Researcher: The target is glutaredoxin from Haloferax: MADEQPAITLYRLQACPFCERVVRTLDEQGLAYQSRFVEPMHSDRNVVKRVSGKRSVPAIVDDNTGVTMSESANIVDYLEHTYGEGA

The starting minibinder is: NLLIIILFKIIKYRSEKMLKELKKYENKVSKEDKEIFEISKDKLKKYLEKIDKLEKNKSSKDEKKYYEYYVALMIAYFYFDKLIKKIKKNQ

In silico complex, binder last:
Amino acid sequence: MADEQPAITLYRLQACPFCERVVRTLDEQGLAYQSRFVEPMHSDRNVVKRVSGKRSVPAIVDDNTGVTMSESANIVDYLEHTYGEGA
Amino acid sequence: NLLIIILFKIIKYRSEKMLKELKKYENKVSKEDKEIFEISKDKLKKYLEKIDKLEKNKSSKDEKKYYEYYVALMIAYFYFDKLIKKIKKNQ
């Protein structure tokens, strides 16, 4: 059932290479996450705007830390510093 | 809708042409952009292959998959085209 949700949510767009960059980092670090696929039309991304302040993807919400952020390079750096070796 | 079908054919043609000209740009990609370039290339190839396989099998009565793959191809094309334009601007 859906009573145990991963703490990390990734808002993403199919075929987006910046989203794939984040997915690869999550997978490499063995982190559990759930994907929320958004509509291709930027104006239809109200959920992402409410969560991150922007309609852009990728965006993550990490319930472990309370962090919400966007921009794939920032997200990769965050994941590596928070969960990576030497964290 | 006939306009959507025409758009899909244009995007497929342009995607195929872009892949044929790939060697022209591989040497000009900045170190910073190389990862995104490779992912973008792989995504473009992936969805072109999925579309070709779907059309070849004649079992593609699943119009939902056909639409899904073309939308994904359009997105992949958009990102790759932006990167190619960035490379041309910086040469």

Modeller: All structures and binding outcomes here are computed, not measured.

Researcher: Verdict on the binder mutations I10→L, E35→T, K43→I and Y79→L together?

Modeller: Neutral, by prediction, so the starting design remains our template. On binder helix 2, T35 and I43 give up salt bridges to the target's R21 and E20, while I43 gains its P17. On helix 3, L79 keeps the target's C16 and P17 but loses F18. Position 10 stays outside the interface. New nonpolar contact may offset the losses.

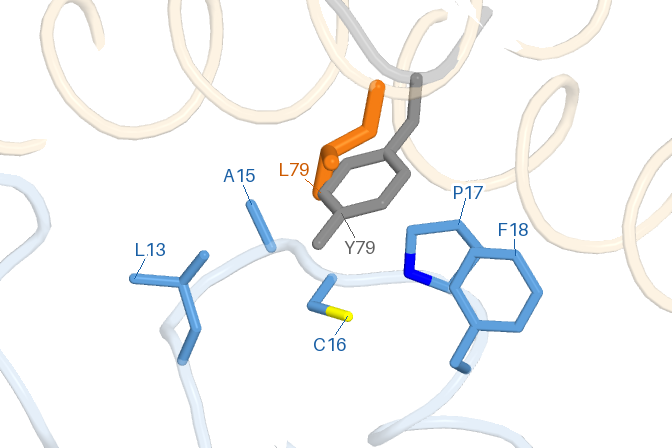
Y79→L beside the target's L13 and A15 to F18, with the old side chain gray, the new orange and target residues blue. Dashes in these pictures mark polar contacts in a single prediction; the text counts only contacts that most of the models share.

Researcher: Describe how the I36→W, A72→V variant binds compared with the template.

Modeller: It is predicted to bind far more weakly, with no reliable placement on the target. In the template, I36 rests against the target's P17, F18 and R21, and A72 grazes its Q14 and A15. Both replacements add bulk, so crowding is plausible, but either could be responsible.

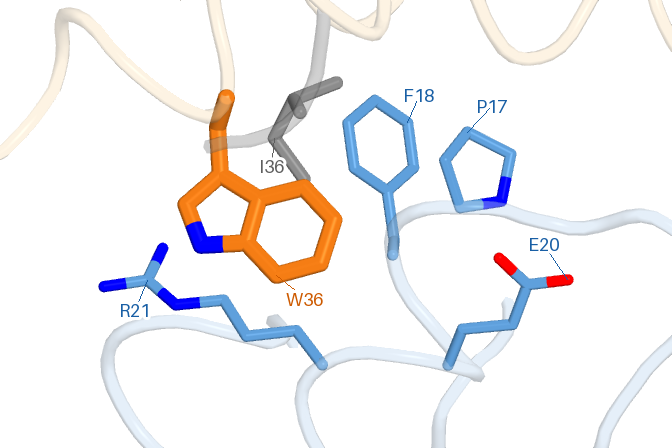
I36→W with the target's P17, F18, E20 and R21.

Researcher: Would E35→D with A76→I be a step backward?

Modeller: Yes, predicted binding worsens. The shorter D35 keeps the salt bridge to the target's R21 but no longer lies against it. I76 presses on the target's A15, which alanine only brushed. Other hydrogen bonds form, but binder Y47 loses its own to the target's Q14, and binder I75 leaves the target's L13. The added bulk may disturb neighbouring contacts.

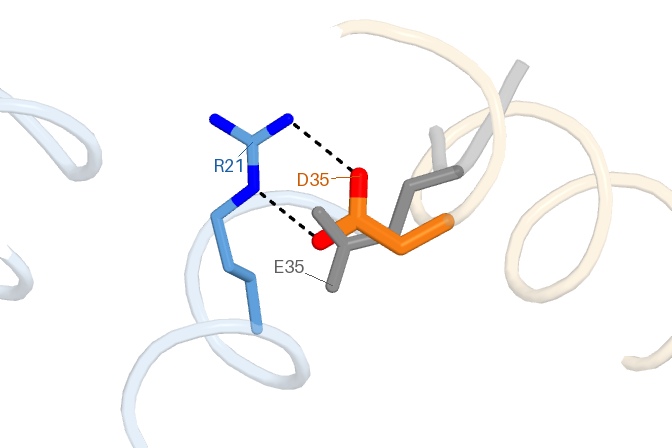
E35→D with the target's R21.

Researcher: Assess whether S40→L with A72→M damages binding.

Modeller: It does; modelled binding suffers. L40 touches the target's P17 as serine did, and M72 reaches its A15 and P40. Binder E35 gains a salt bridge to the target's R24, but binder I39, K43 and Y47 lose contacts with its R21, E20 and Q14, respectively. Larger side chains seem to rearrange the fit without improving it.

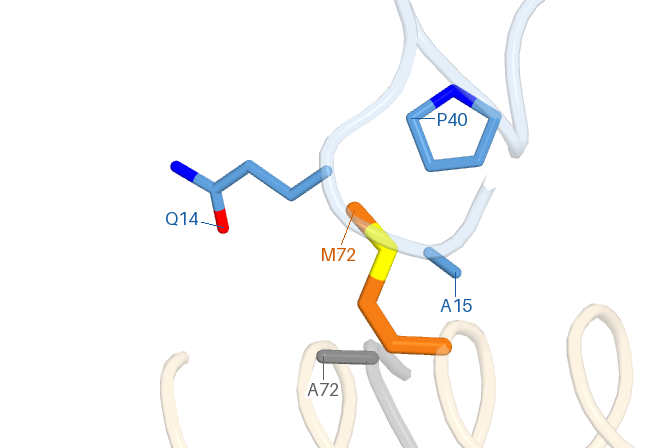
A72→M with the target's Q14, A15 and P40.

Researcher: Quick question: do I39→T, S40→Y, A72→S and A76→I together make it bind better?

Modeller: No, it is expected to bind much worse, and its docking becomes uncertain. Binder I39 normally spans the target's P17, E20, R21 and R24, and threonine offers less nonpolar surface. Tyrosine also puts a large ring where serine met the target's P17. Those are suspects, though the changes at 72 and 76 can't be separated from them.

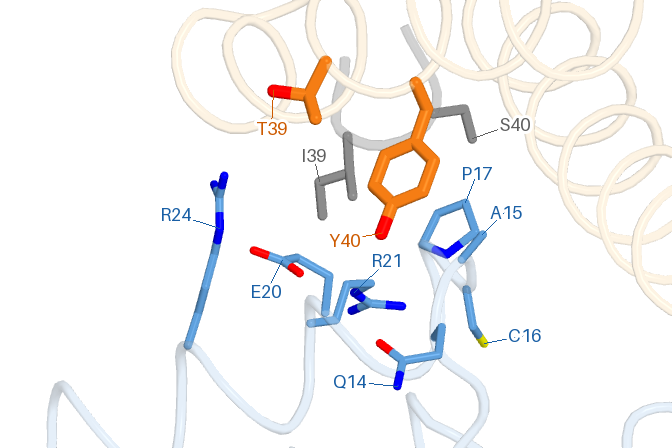
S40→Y and I39→T with the target's Q14 to P17, E20, R21 and R24.

Researcher: Is binding impaired by I36→K, S40→L, K43→V and Y79→R?

Modeller: Yes, severely in the prediction, which finds no dependable binding mode. Binder I36 and Y79 both covered the target's P17 and F18, and putting positive charges against those nonpolar rings is probably costly. V43 also cannot form lysine's salt bridge to the target's E20.

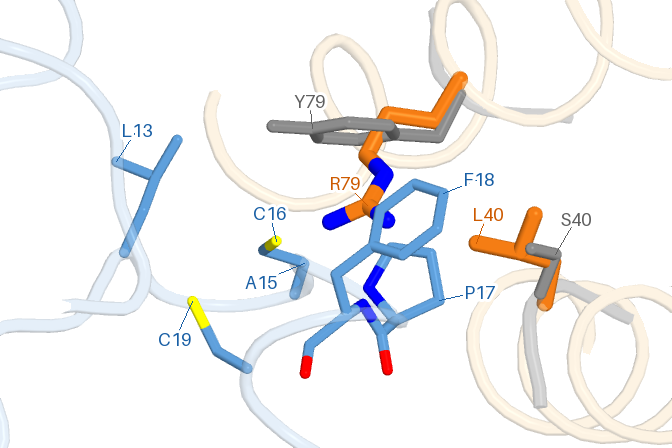
Y79→R and S40→L, laid onto the template's pose, with the target's L13 and A15 to C19.

Researcher: Verdict on A72→M with Y79→W?

Modeller: Detrimental, as modelled. The binder shifts, with M72 against the target's A15 and P40, and W79 keeping its P17 and F18 but losing C16. Binder I39 and I75 also part from the target's R21 and L13. Both variants carrying M72 fare worse, which suggests little spare room there, though neither isolates it.

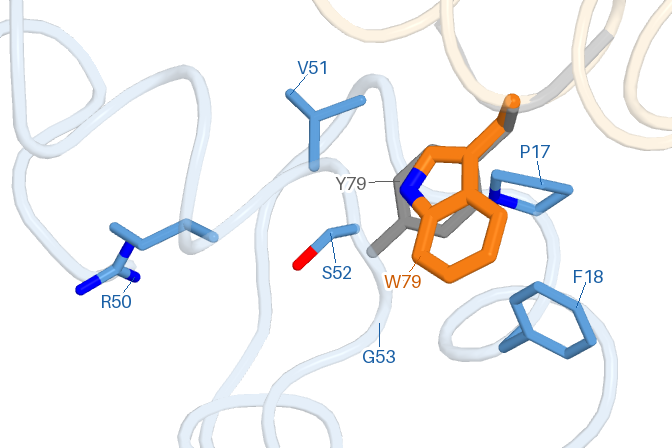
Y79→W, with the template laid onto the new pose, beside the target's P17, F18 and R50 to G53.

Researcher: Describe how the variant with I36→V, S40→A, E68→G and I75→V compares with the template.

Modeller: Its predicted binding is weaker. V36 and A40 keep their predecessors' partners. V75 holds the target's L13 and A15 but falls short of its P40, and G68 gives up a glancing touch on its Q14. Smaller side chains may fill the interface less well, and glycine may loosen helix 3.

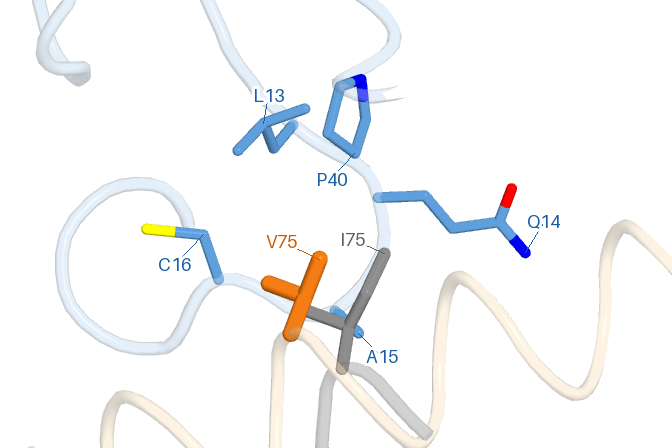
I75→V with the target's L13 to C16 and P40.

Researcher: Would E35→I with I39→V set the binder back?

Modeller: Yes, predicted binding drops sharply, leaving no trustworthy pose. Isoleucine at 35 cannot pair with the charge of the target's R21, and valine trims the side chain lying between its P17 and R24. An earlier variant absorbed the loss of that salt bridge, so the shortening at 39 may matter too.

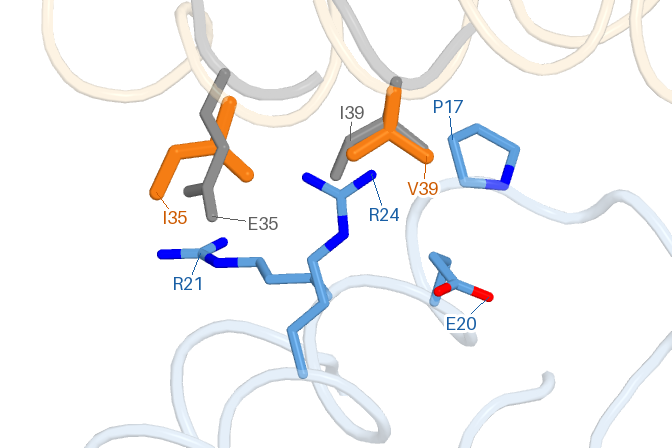
I39→V and E35→I with the target's P17, E20, R21 and R24.

Researcher: Assess whether I36→F with S40→V hurts binding.

Modeller: It does; computed binding suffers badly, and the complex is no longer well defined. These positions sit a helical turn apart, and both met the target's P17. A rigid ring and a branched side chain may be too much together there, even though both are hydrophobic.

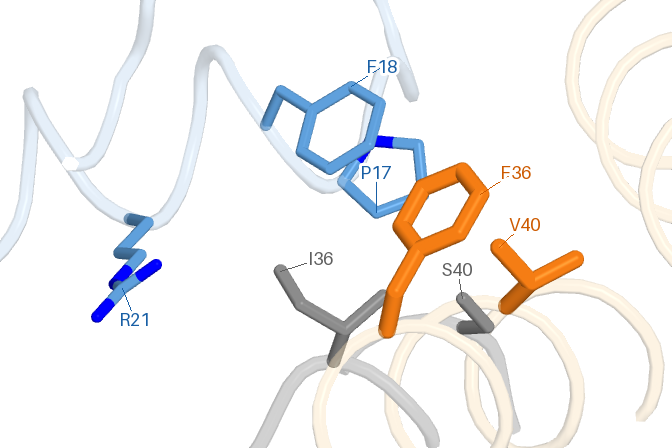
I36→F and S40→V with the target's P17, F18 and R21.

Researcher: Do S40→G, D42→G, V71→L and Y79→I improve binding?

Modeller: No, the prediction is much worse, without a credible docked position. Binder D42 and V71 only skimmed the target's R24 and P40, while S40 and Y79 flanked its P17. The glycines could destabilize helix 2, and I79 lacks the ring that met the target's F18, although leucine there was tolerated in another combination.

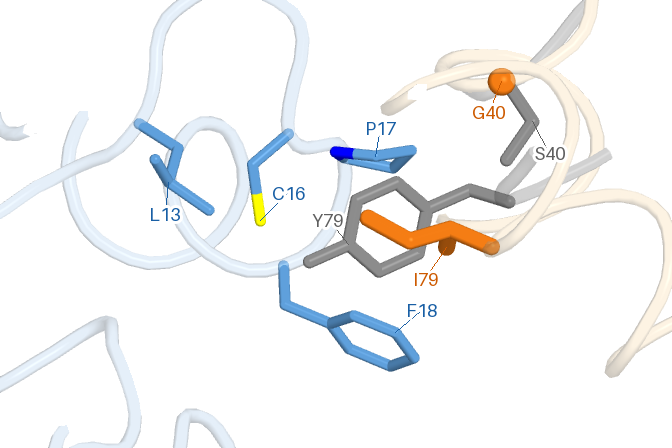
Y79→I and S40→G with the target's L13, C16, P17 and F18.

Researcher: Is binding impaired by K43→F with A72→S?

Modeller: Not at all; predicted binding is enhanced, and this becomes the template. F43 gives up the salt bridge to the target's E20 but still lies against E20 and A15, adding C16 and P17. S72, like alanine, only brushes the target's Q14 and A15. Binder Y47 loses its hydrogen bond to the target's Q14, and binder I39 its contact with R21. The ring's broader nonpolar coverage probably outweighs these losses, though serine may contribute.

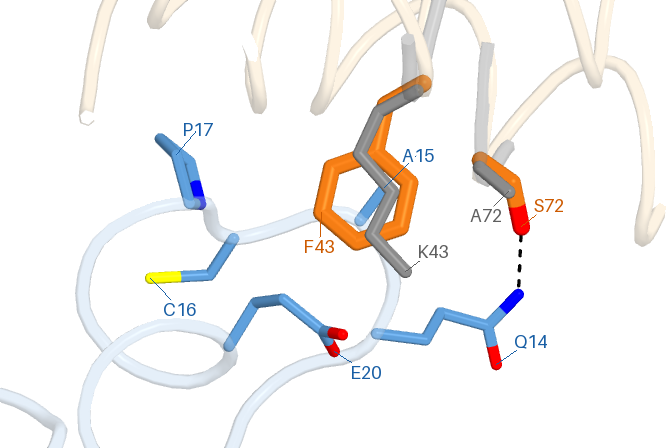
K43→F and A72→S with the target's Q14 to P17 and E20.

Researcher: Verdict on M18→L, K34→L, F37→Y and F78→K?

Modeller: Beneficial, by prediction, so these join F43 and S72 in the template. The positions are spread over all three binder helices, and none touches the target consistently before or after. Contacts therefore don't explain the gain; an effect on the binder's own fold is possible.

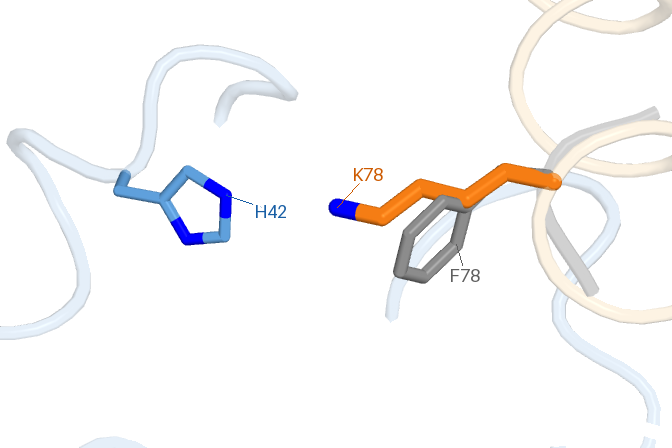
F78→K with the target's H42.

Researcher: Describe how the variant with I39→Y, F43→I, I75→V and Y79→M binds relative to that template.

Modeller: Far more weakly, the prediction says. Y39 hydrogen-bonds to the target's R24 but leaves its E20. Binder I43 loses the target's C16 and E20, V75 its Q14, and M79 its F18. Binder Y47 regains its hydrogen bond to the target's Q14, yet the polar gains apparently cannot repay so much lost packing.

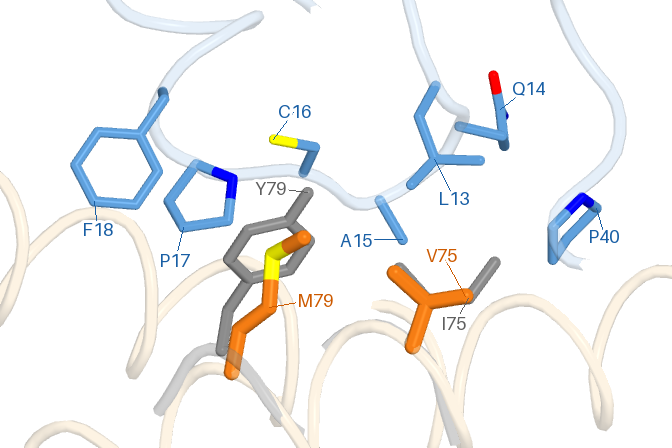
Y79→M and I75→V with the target's L13 to F18 and P40.

Researcher: Would I36→M with Y47→Q be a step backward?

Modeller: Yes, a long one in the prediction, with the binder's placement left in doubt. Flexible methionine replaces the compact branch against the target's P17, F18 and R21, and glutamine removes the ring resting on its A15. Both changes plausibly loosen the fit.

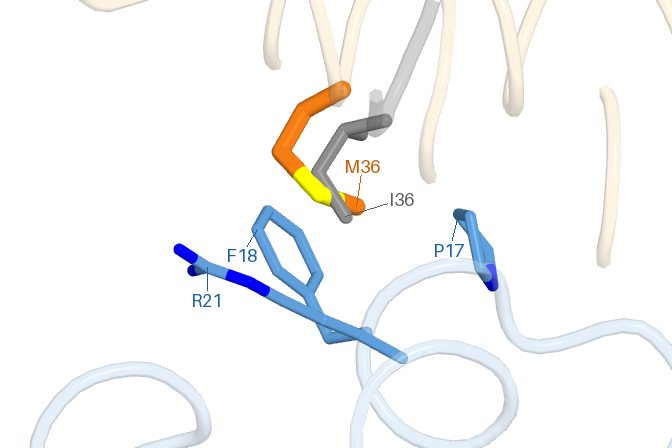
I36→M with the target's P17, F18 and R21.

Researcher: Assess whether E32→S with D42→F damages binding.

Modeller: It doesn't; predicted binding is stable, and the template stays. Binder position 32 has no lasting target contact either way, and F42 merely skims the target's R24, as aspartate did. A ring at this edge seems to find little to cover.

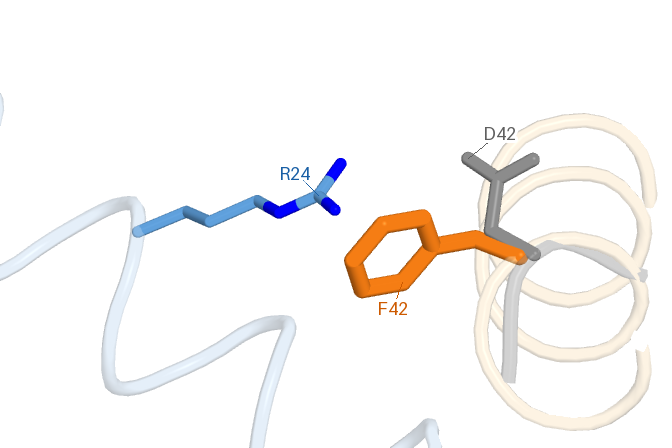
D42→F with the target's R24.

Researcher: Quick question: do E35→P, I39→T, E68→K and I75→L make it bind better?

Modeller: No, it is predicted to bind far worse, with no settled pose. Proline removes the salt bridge to the target's R21 and may distort helix 2, while T39 again shrinks a broad contact. K68 reverses a charge near the target's Q14, and L75 reshapes the side chain covering its L13 to A15. Their separate effects are unknown.

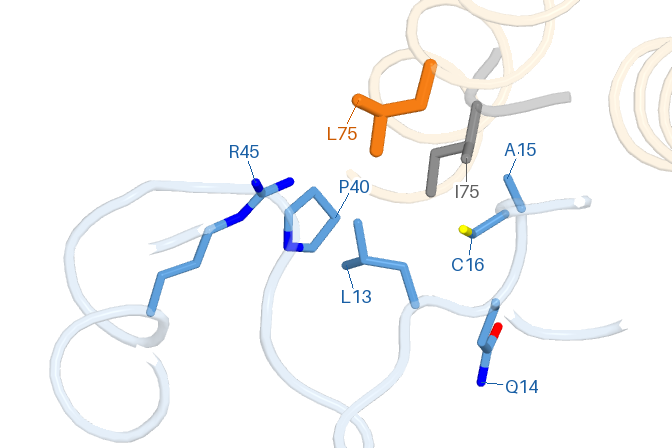
I75→L with the target's L13 to C16, P40 and R45.

Researcher: Which design comes out best, and what does this target want?

Modeller: The best carries M18→L, K34→L, F37→Y, K43→F, A72→S and F78→K. It is predicted to bind far better than the start, with a confidently modelled interface: NLLIIILFKIIKYRSEKLLKELKKYENKVSKEDLEIYEISKDFLKKYLEKIDKLEKNKSSKDEKKYYEYYVSLMIAYKYFDKLIKKIKKNQ

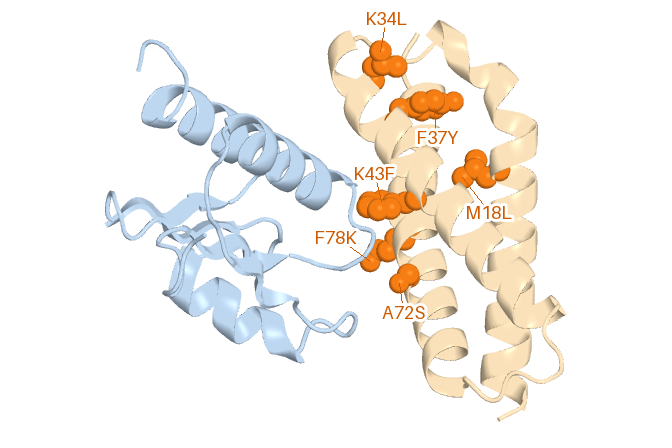
The whole final complex, with the target pale blue, the binder pale orange and side chains that differ from the start as orange spheres.

Modeller: The predictions favor close nonpolar packing around the target's A15 to F18, supplied by binder helices 2 and 3. That means isoleucine at 36 and 39, either side of the contact with the target's P17 and R21; phenylalanine at 43 across its A15 to P17 and E20; and isoleucine at 75 along its L13 to A15 loop. Binder Y47 covers the target's A15, and Y79 its C16 to F18.

Around that core, they favor small serines at 40 and 72. In the final model, binder S72 hydrogen-bonds to the target's Q14, V71 rests on its P40, and E35 forms a salt bridge with its R21.

They disfavor variants that replace I36, I39 or I75, add bulk at 40, 72 or 76, put charge against the target's P17 and F18, or bring glycine or proline into the contacting helices. Because every mutation comes with others, these preferences for single positions remain inferences.